# Minibinder design against a bacterial DUF1810 protein

Target, a bacterial DUF1810 domain-containing protein (possibly one domain of it): MQDDPHELKRFLAAQMPVFDTAVKELRAGRKESHWMWFVFPQLRCLGRSATAERYGIASLEEARAYLAHPVLGKRLEFATETVLSVDPPSLHTLFGSPDDLKFHSSMSLFDAADGSAHSVFRAALGRWFGGRSDEGTARLLGL

Starting minibinder, 92 residues: SEAEFEEKRSEALEILTDILEYGALMPEVNEEDMKKLNKLLADDKEKVYDTLRDIVKNGKLKDVSLSEDGNYLEVTYKKGDETKTLRFKIKR

Backbone model:
């Protein structure tokens, strides 16, 4: 892996100051600070902001590269496992609005990128979304 | 209509949340997003901008939410030892 055609390093830079805090908040069952786009990315076209433009995932190919990245992929899996390990009254209690919707979109994207029947992202979809992908993500990906 | 107002609330919450999330990394308010937000809020544009700029430069954001009646965006932040909650009215 000699270059970064998707500029995934932007996520490493954004995560450096916030990732440990994000995991701590997830374990406590309540997101209290702002890190959603950087830790649980979603498709760029679903957002309407400069943040979405900067930190949105442009394509399924970028999502696959993100998962294959030796740091980012493992962090995403770990963060998702952390969400699965807690038992909040609802996903809304954990993430609030609109970040609960961002989580759905992120899990839908990375389940498609993973492709495995046993992906941690599919497990998250099963637990909180009835096994259903986010409609916006599914449409944009042609699913 | 009710559906139009629901969409305005959703968009306003999304844009405000993202302005403040980006501000946690780059202590500045994105001007294009500020324009979008101003179209959705009833408050004075300069007051909204000055408030958000102060939050991203000088505050520690704690929460962004809709008010219980759905008519306001509420922002809770810490500045020094003080916790403040401010409200911005969403245009119908």
């Amino acid at each position: 892996m000699q270059d970064d055609p998707h500029e995934l390093k932007r996520f490493l830079a954004a995560q450096m100051p916030v990732f440990d805090t994000a995991v701590k908040e997830l374990r406590a069952g309540r997101k209290e600070s702002h890190w959603m786009w950087f830790v649980f990315p979603q498709l760029r076209c679903l957002g309407r902001s400069a943040t979405a433009e900067r930190y949105g995932i442009a394509s399924l190919e970028e999502a696959r590269a993100y998962l294959a990245h030796p740091v980012l992929g493992k962090r995403l899996e770990f963060a998702t496992e952390t969400v699965l390990s807690v038992d909040p009254p609802s996903l809304h209690t954990l993430f609030g609005s609109p970040d609960d919707l961002k989580f759905h979109s992120s899990m839908s994207l990375f389940d498609a990128a993973d492709g495995s029947a046993h992906s941690v992202f599919r497990a998250a979809l099963g637990r909180w979304f009835g096994g259903r992908s986010d409609e916006g993500t599914a449409r944009l990906l042609g699913l | 209509s009710e559906a139009e107002f629901e969409e305005k609330r959703s968009e306003a919450l999304e844009i405000l949340t993202d302005i403040l999330e980006y501000g946690a990394l780059m202590p500045e308010v994105n001007e294009e997003d500020m324009k979008k937000l101003n179209k959705l809020l009833a408050d004075d544009k300069e007051k909204v901008y000055d408030t958000l700029r102060d939050i991203v430069k000088n505050g520690k954001l704690k929460d962004v939410s809709l008010s219980e009646d759905g008519n306001y965006l509420e922002v809770t932040y810490k500045k020094g030892d003080e916790t403040k909650t401010l409200r911005f009215k969403i245009k119908r």

The site on the target combines helical residues M36, W37, F38, A50, T51, R54 and Y55 with loop residues V18, H34, W35, G47, R48 and S49. All structures and binding effects here are computed, not measured.

The starting design has no reliable pose on the target. Each trial mutates the incumbent, the best design so far, and is compared with it. Mutations carry forward only where stated.

## The binder's helices and first strand

Trial 1 makes E21->I in the binder's first helix, where the glutamate has no dependable contacts. The mutation is predicted to impair binding. The pose stays uncertain, so contacts offer no explanation.

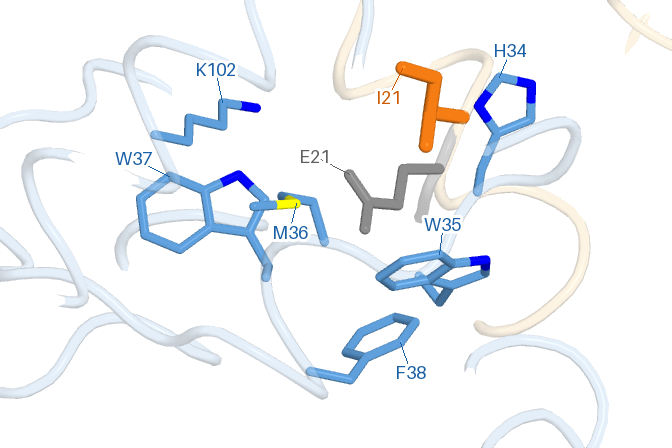
E21->I near target H34, W37 and F38, with the old side chain gray, the new one orange and target residues blue. In every panel, a dashed line is a polar contact in that particular model; the text goes by what most predictions agree on, which may be fewer bonds.

Trial 2 tries K36->W in the binder's second helix, also without known contacts. Predicted binding is essentially unchanged, and the model still cannot place the binder.

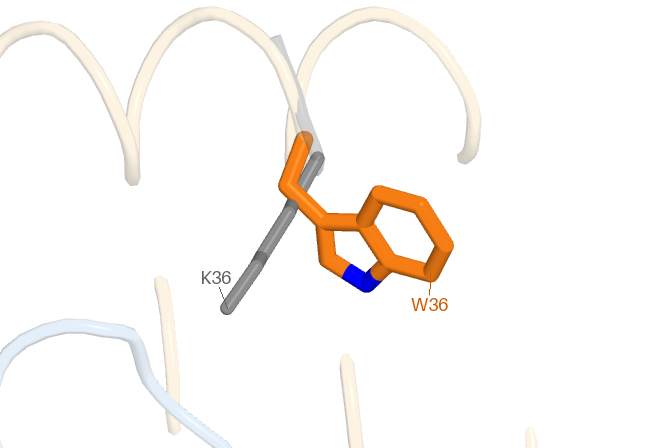
K36->W, with the old binder laid onto the new pose and no target residue close enough to draw.

Trial 3 combines E21->F with L61->F in the binder's first strand; neither original residue has an established partner. The pair is predicted to be harmful. No trustworthy pose emerges, and the effects cannot be separated.

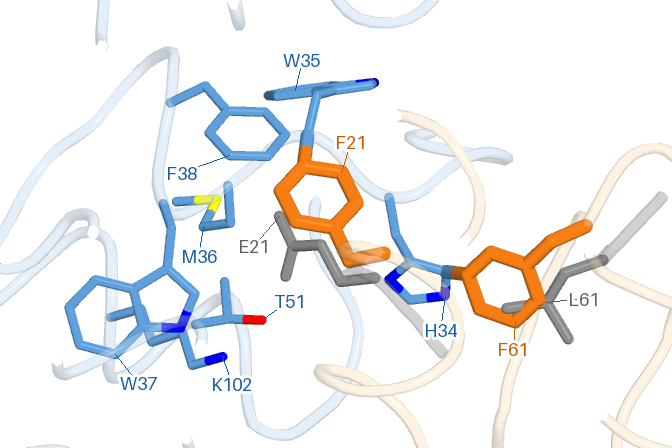
E21->F and L61->F, shown with target residues including H34, W37 and F38.

Trial 4 makes E21->Q, again replacing the unplaced glutamate. This is predicted to improve binding, and the variant becomes the incumbent. The binder now docks with Q21 against target H34. Since isoleucine also removes the charge without helping, the position may prefer a side chain that is neutral yet polar.

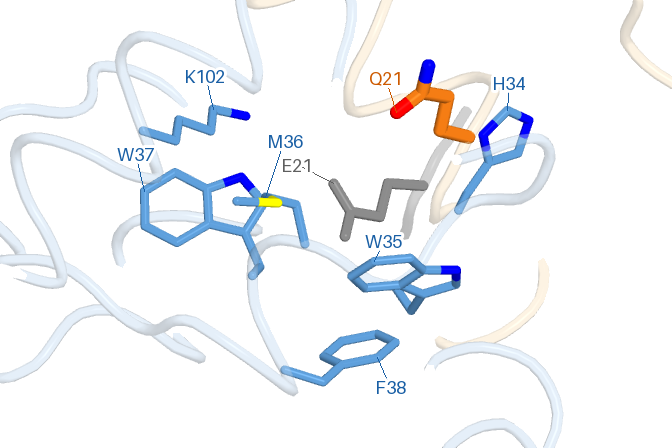
E21->Q beside target H34, W35, W37 and F38.

Trial 5 pairs N38->S in the binder's second helix with D54->E in its third. Neither original residue touches the target consistently. Together they are predicted to boost binding greatly, and both carry forward. The new residues also lack stable contacts, but binder D18 now packs against target W37, and binder M26 against target T51 and Y55. Binder Y22 and N30 leave target T51 and A50, respectively. The effect is probably indirect, perhaps through how the helices sit, and neither mutation can take sole credit.

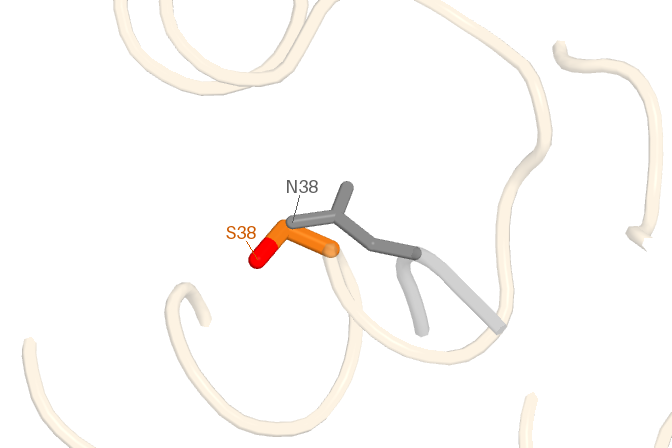
N38->S, with no target residue near enough to draw.

## Around target A50, T51 and R54

Trial 6 makes V29->A in the binder's second helix, where valine nestles against target A50, T51 and R54. Binding is predicted to diminish. Alanine only grazes A50, and binder D33 loses its hydrogen bonds to T51, although binder Y22 regains contact there. The smaller side chain likely leaves this patch underfilled.

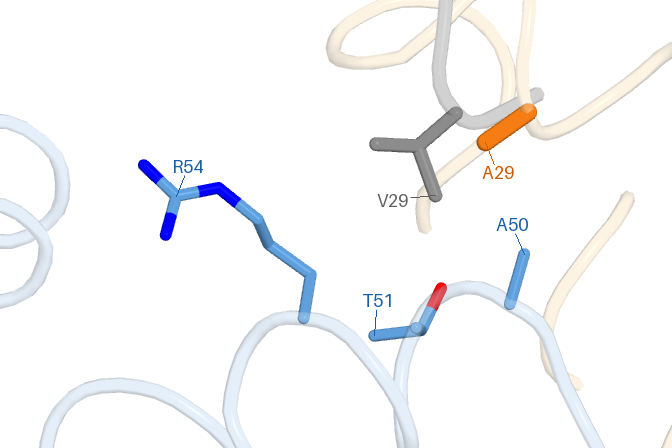
V29->A facing target A50, T51 and R54.

Trial 7 tries V29->I at the same patch. The mutation is predicted to be very harmful, and the pose becomes unreliable. Isoleucine adds just one carbon, so together with the alanine result this suggests a space closely matched to valine.

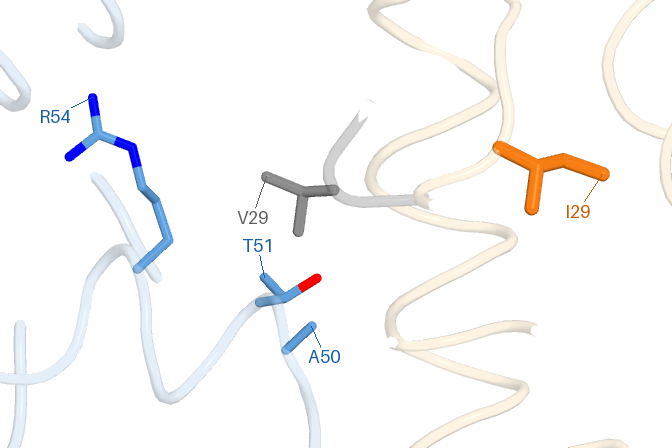
V29->I, laid onto the earlier design's pose beside target A50, T51 and R54.

Trial 8 makes M26->V in the binder loop, where methionine lies across target F38, T51 and Y55. It is predicted to impair binding severely. The model no longer settles on a pose. Short, branched valine probably cannot span these residues as flexible methionine does.

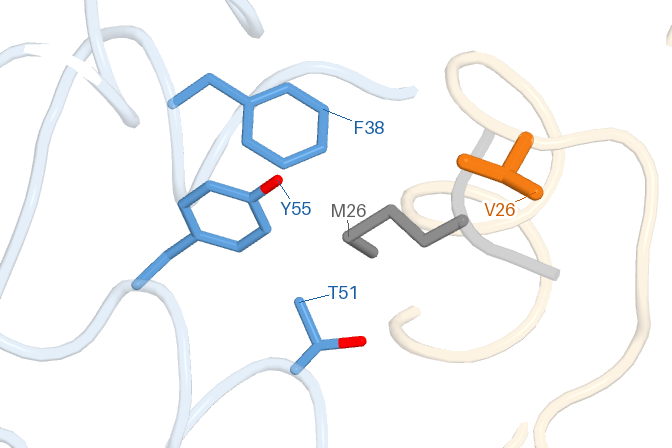
M26->V near target F38, T51 and Y55.

Trial 9 reverses a charge with E32->R, at a binder residue resting on target A50. The reversal is predicted to diminish binding. Arginine still touches A50, while binder D18 loses its packing against target W37. The local contacts do not explain the decline.

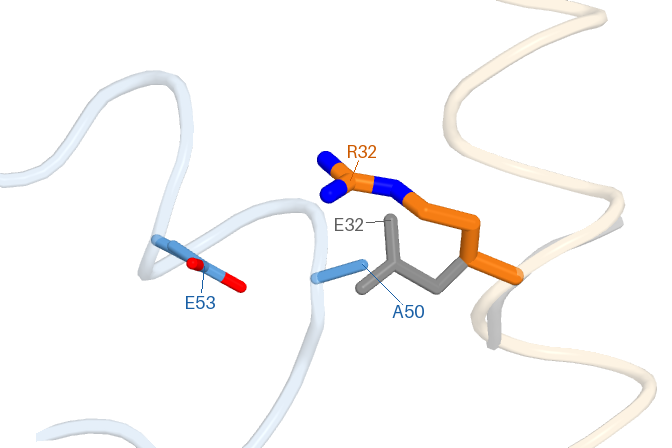
E32->R near target A50 and E53.

## Target F38 and the R48–S49 loop

Trial 10 combines I15->L and L25->F in the binder's first helix. I15 touches target S49, and L25 touches target F38. The combination is predicted to be harmful. Both contacts survive and binder Y22 gains target T51, but binder V29 slips off target T51 and R54, and binder D33 loses its bond to the T51 backbone. The altered shapes may nudge the second helix away, though either mutation could be responsible.

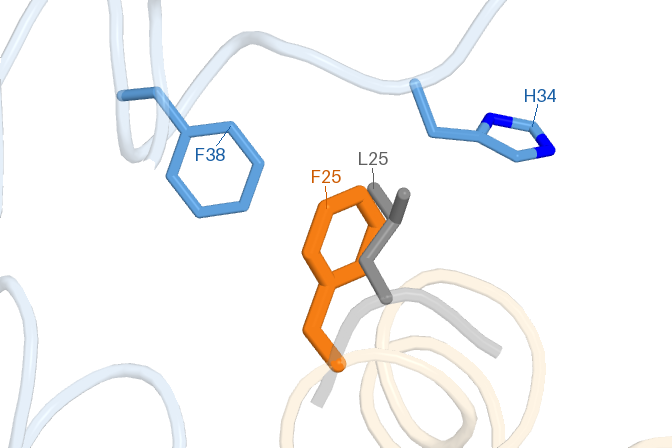
L25->F beside target H34 and F38.

Trial 11 makes E11->R and L25->A, replacing binder residues that lie against target R48 and F38, respectively. A steep drop in binding is predicted, with no dependable pose left. Arginine may repel R48 and alanine may leave F38 uncovered, but the trial cannot distinguish these causes.

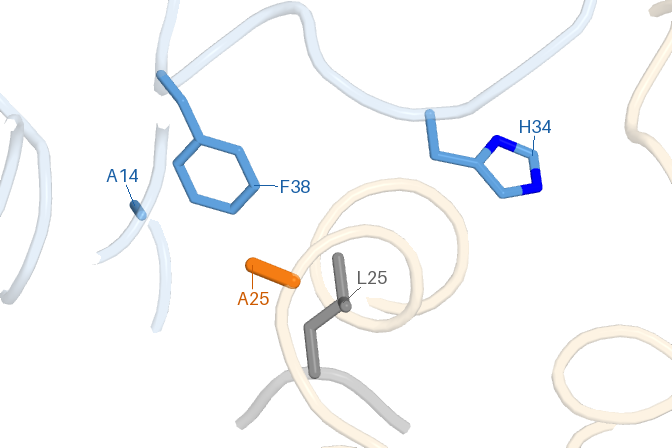
L25->A near target A14, H34 and F38.

Trial 12 tries K36->E on the binder lysine, which in the incumbent hydrogen-bonds to the backbone of target R48. This is predicted to diminish binding sharply. Glutamate makes no lasting contact, and binder V29 loses target R54. Lysine can donate a hydrogen bond to a backbone carbonyl, whereas a carboxylate cannot, which may explain the loss. The earlier tryptophan trial had no established pose to disrupt.

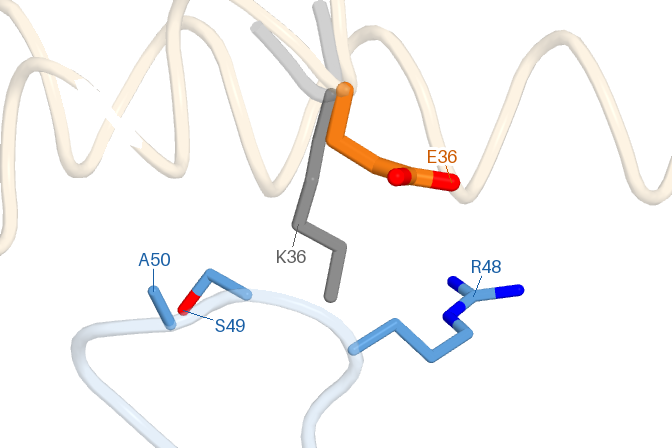
K36->E beside target R48, S49 and A50.

Trial 13 makes L25->T alone, at the binder's contact with target F38. The mutation is predicted to be strongly harmful. Threonine keeps that contact and hydrogen-bonds to the backbone of target H34, while binder S10 gains a backbone hydrogen bond with target R48. However, the pose shifts, and binder Y22 loses its packing on target H34 and its bonds to the M36 and W37 backbone. The new bonds apparently cannot make up for displacing Y22. Leucine's size and shape may help hold it in place.

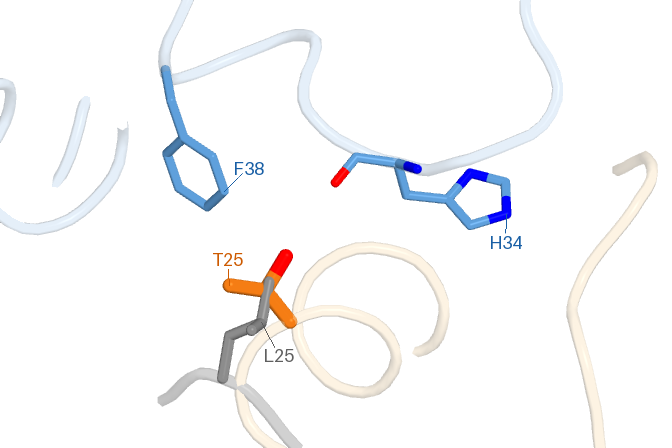
L25->T beside target H34 and F38.

Trial 14 makes I15->E, where the binder's isoleucine leans on target S49. Binding is predicted to be greatly impaired, and the binder can no longer be placed with confidence. Putting a charge into close nonpolar packing is probably costly, even with target R48 nearby.

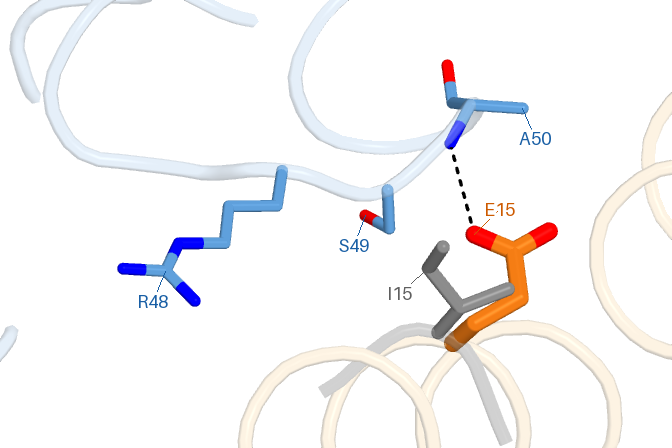
I15->E near target R48, S49 and A50.

## Hydrogen bonds around target T51

Trial 15 makes D33->N in the binder's second helix. The aspartate packs against target S49 and A50, and hydrogen-bonds to the A50 and T51 backbone and the T51 side chain. The mutation is predicted to be helpful and joins the incumbent. Asparagine keeps the A50 contacts and the T51 side-chain bond, giving up the rest. Binder D18 gains a hydrogen bond to target T51 while losing its packing on S49, and binder K36 gains contact with target A50. A neutral amide may be easier to bury here, especially with acidic D18 sharing T51.

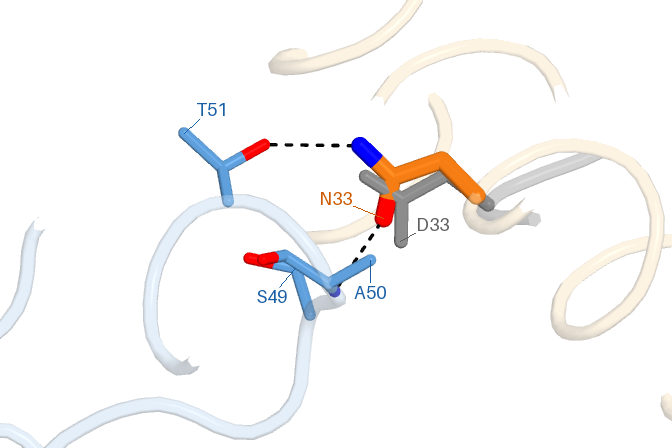
D33->N beside target S49, A50 and T51.

Trial 16 tries D18->S in the binder's first helix. The aspartate hydrogen-bonds to target W37, S49 and T51, and packs against W37 and T51. Serine is predicted to impair binding. It retains only the bond to T51, probably because its short hydroxyl side chain cannot bridge the site as a carboxylate does.

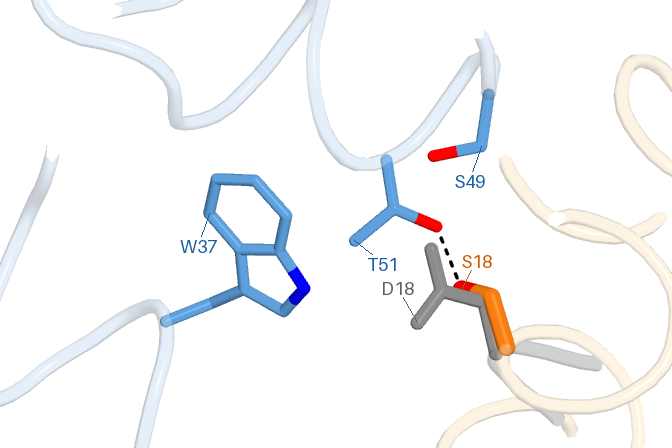
D18->S near target W37, S49 and T51.

## The resulting interface

The best design comes from trial 15 and carries E21->Q, D33->N, N38->S and D54->E. It has a confidently modelled interface and is predicted to bind far better than the start.

Final sequence: SEAEFEEKRSEALEILTDILQYGALMPEVNEENMKKLSKLLADDKEKVYDTLREIVKNGKLKDVSLSEDGNYLEVTYKKGDETKTLRFKIKR

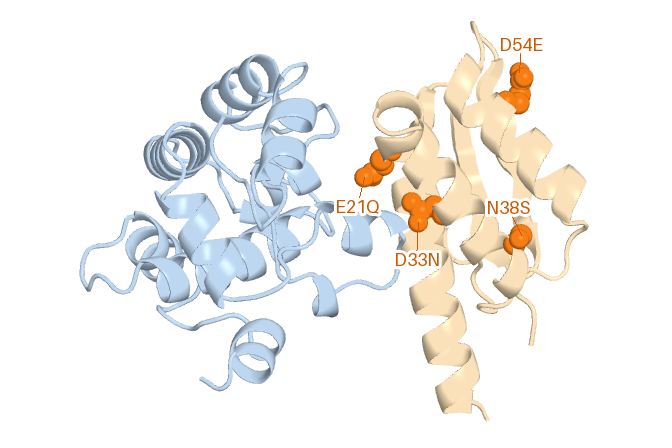
The whole final complex, with the target pale blue, the binder pale orange and side chains that differ from the start as orange spheres.

The predictions favor closely fitted nonpolar side chains on the binder: I15 against target S49, L25 against target F38, M26 across target F38, T51 and Y55, and V29 against target A50, T51 and R54. Binder Y22, never mutated, lays its ring against target H34, W35, W37 and F38 and hydrogen-bonds to the backbone there.

Among the binder's polar positions, they favor an aspartate at 18 to bridge target W37, S49 and T51, neutral amides at 21 and 33, and a lysine at 36, which ends up against target S49 and A50. Binder E7 and E14 form modelled salt bridges with target R48, supported by binder S10 and E11. Away from the contact surface, binder S38 and E54 are favored as a pair.

The predictions argue against resizing binder V29, shortening D18, L25 or M26, placing a hydrophobic residue at 21, adding an acid at 15 or 36, or reversing the charge at 32. A new hydrogen bond is also unlikely to help if it pulls binder Y22 from its place.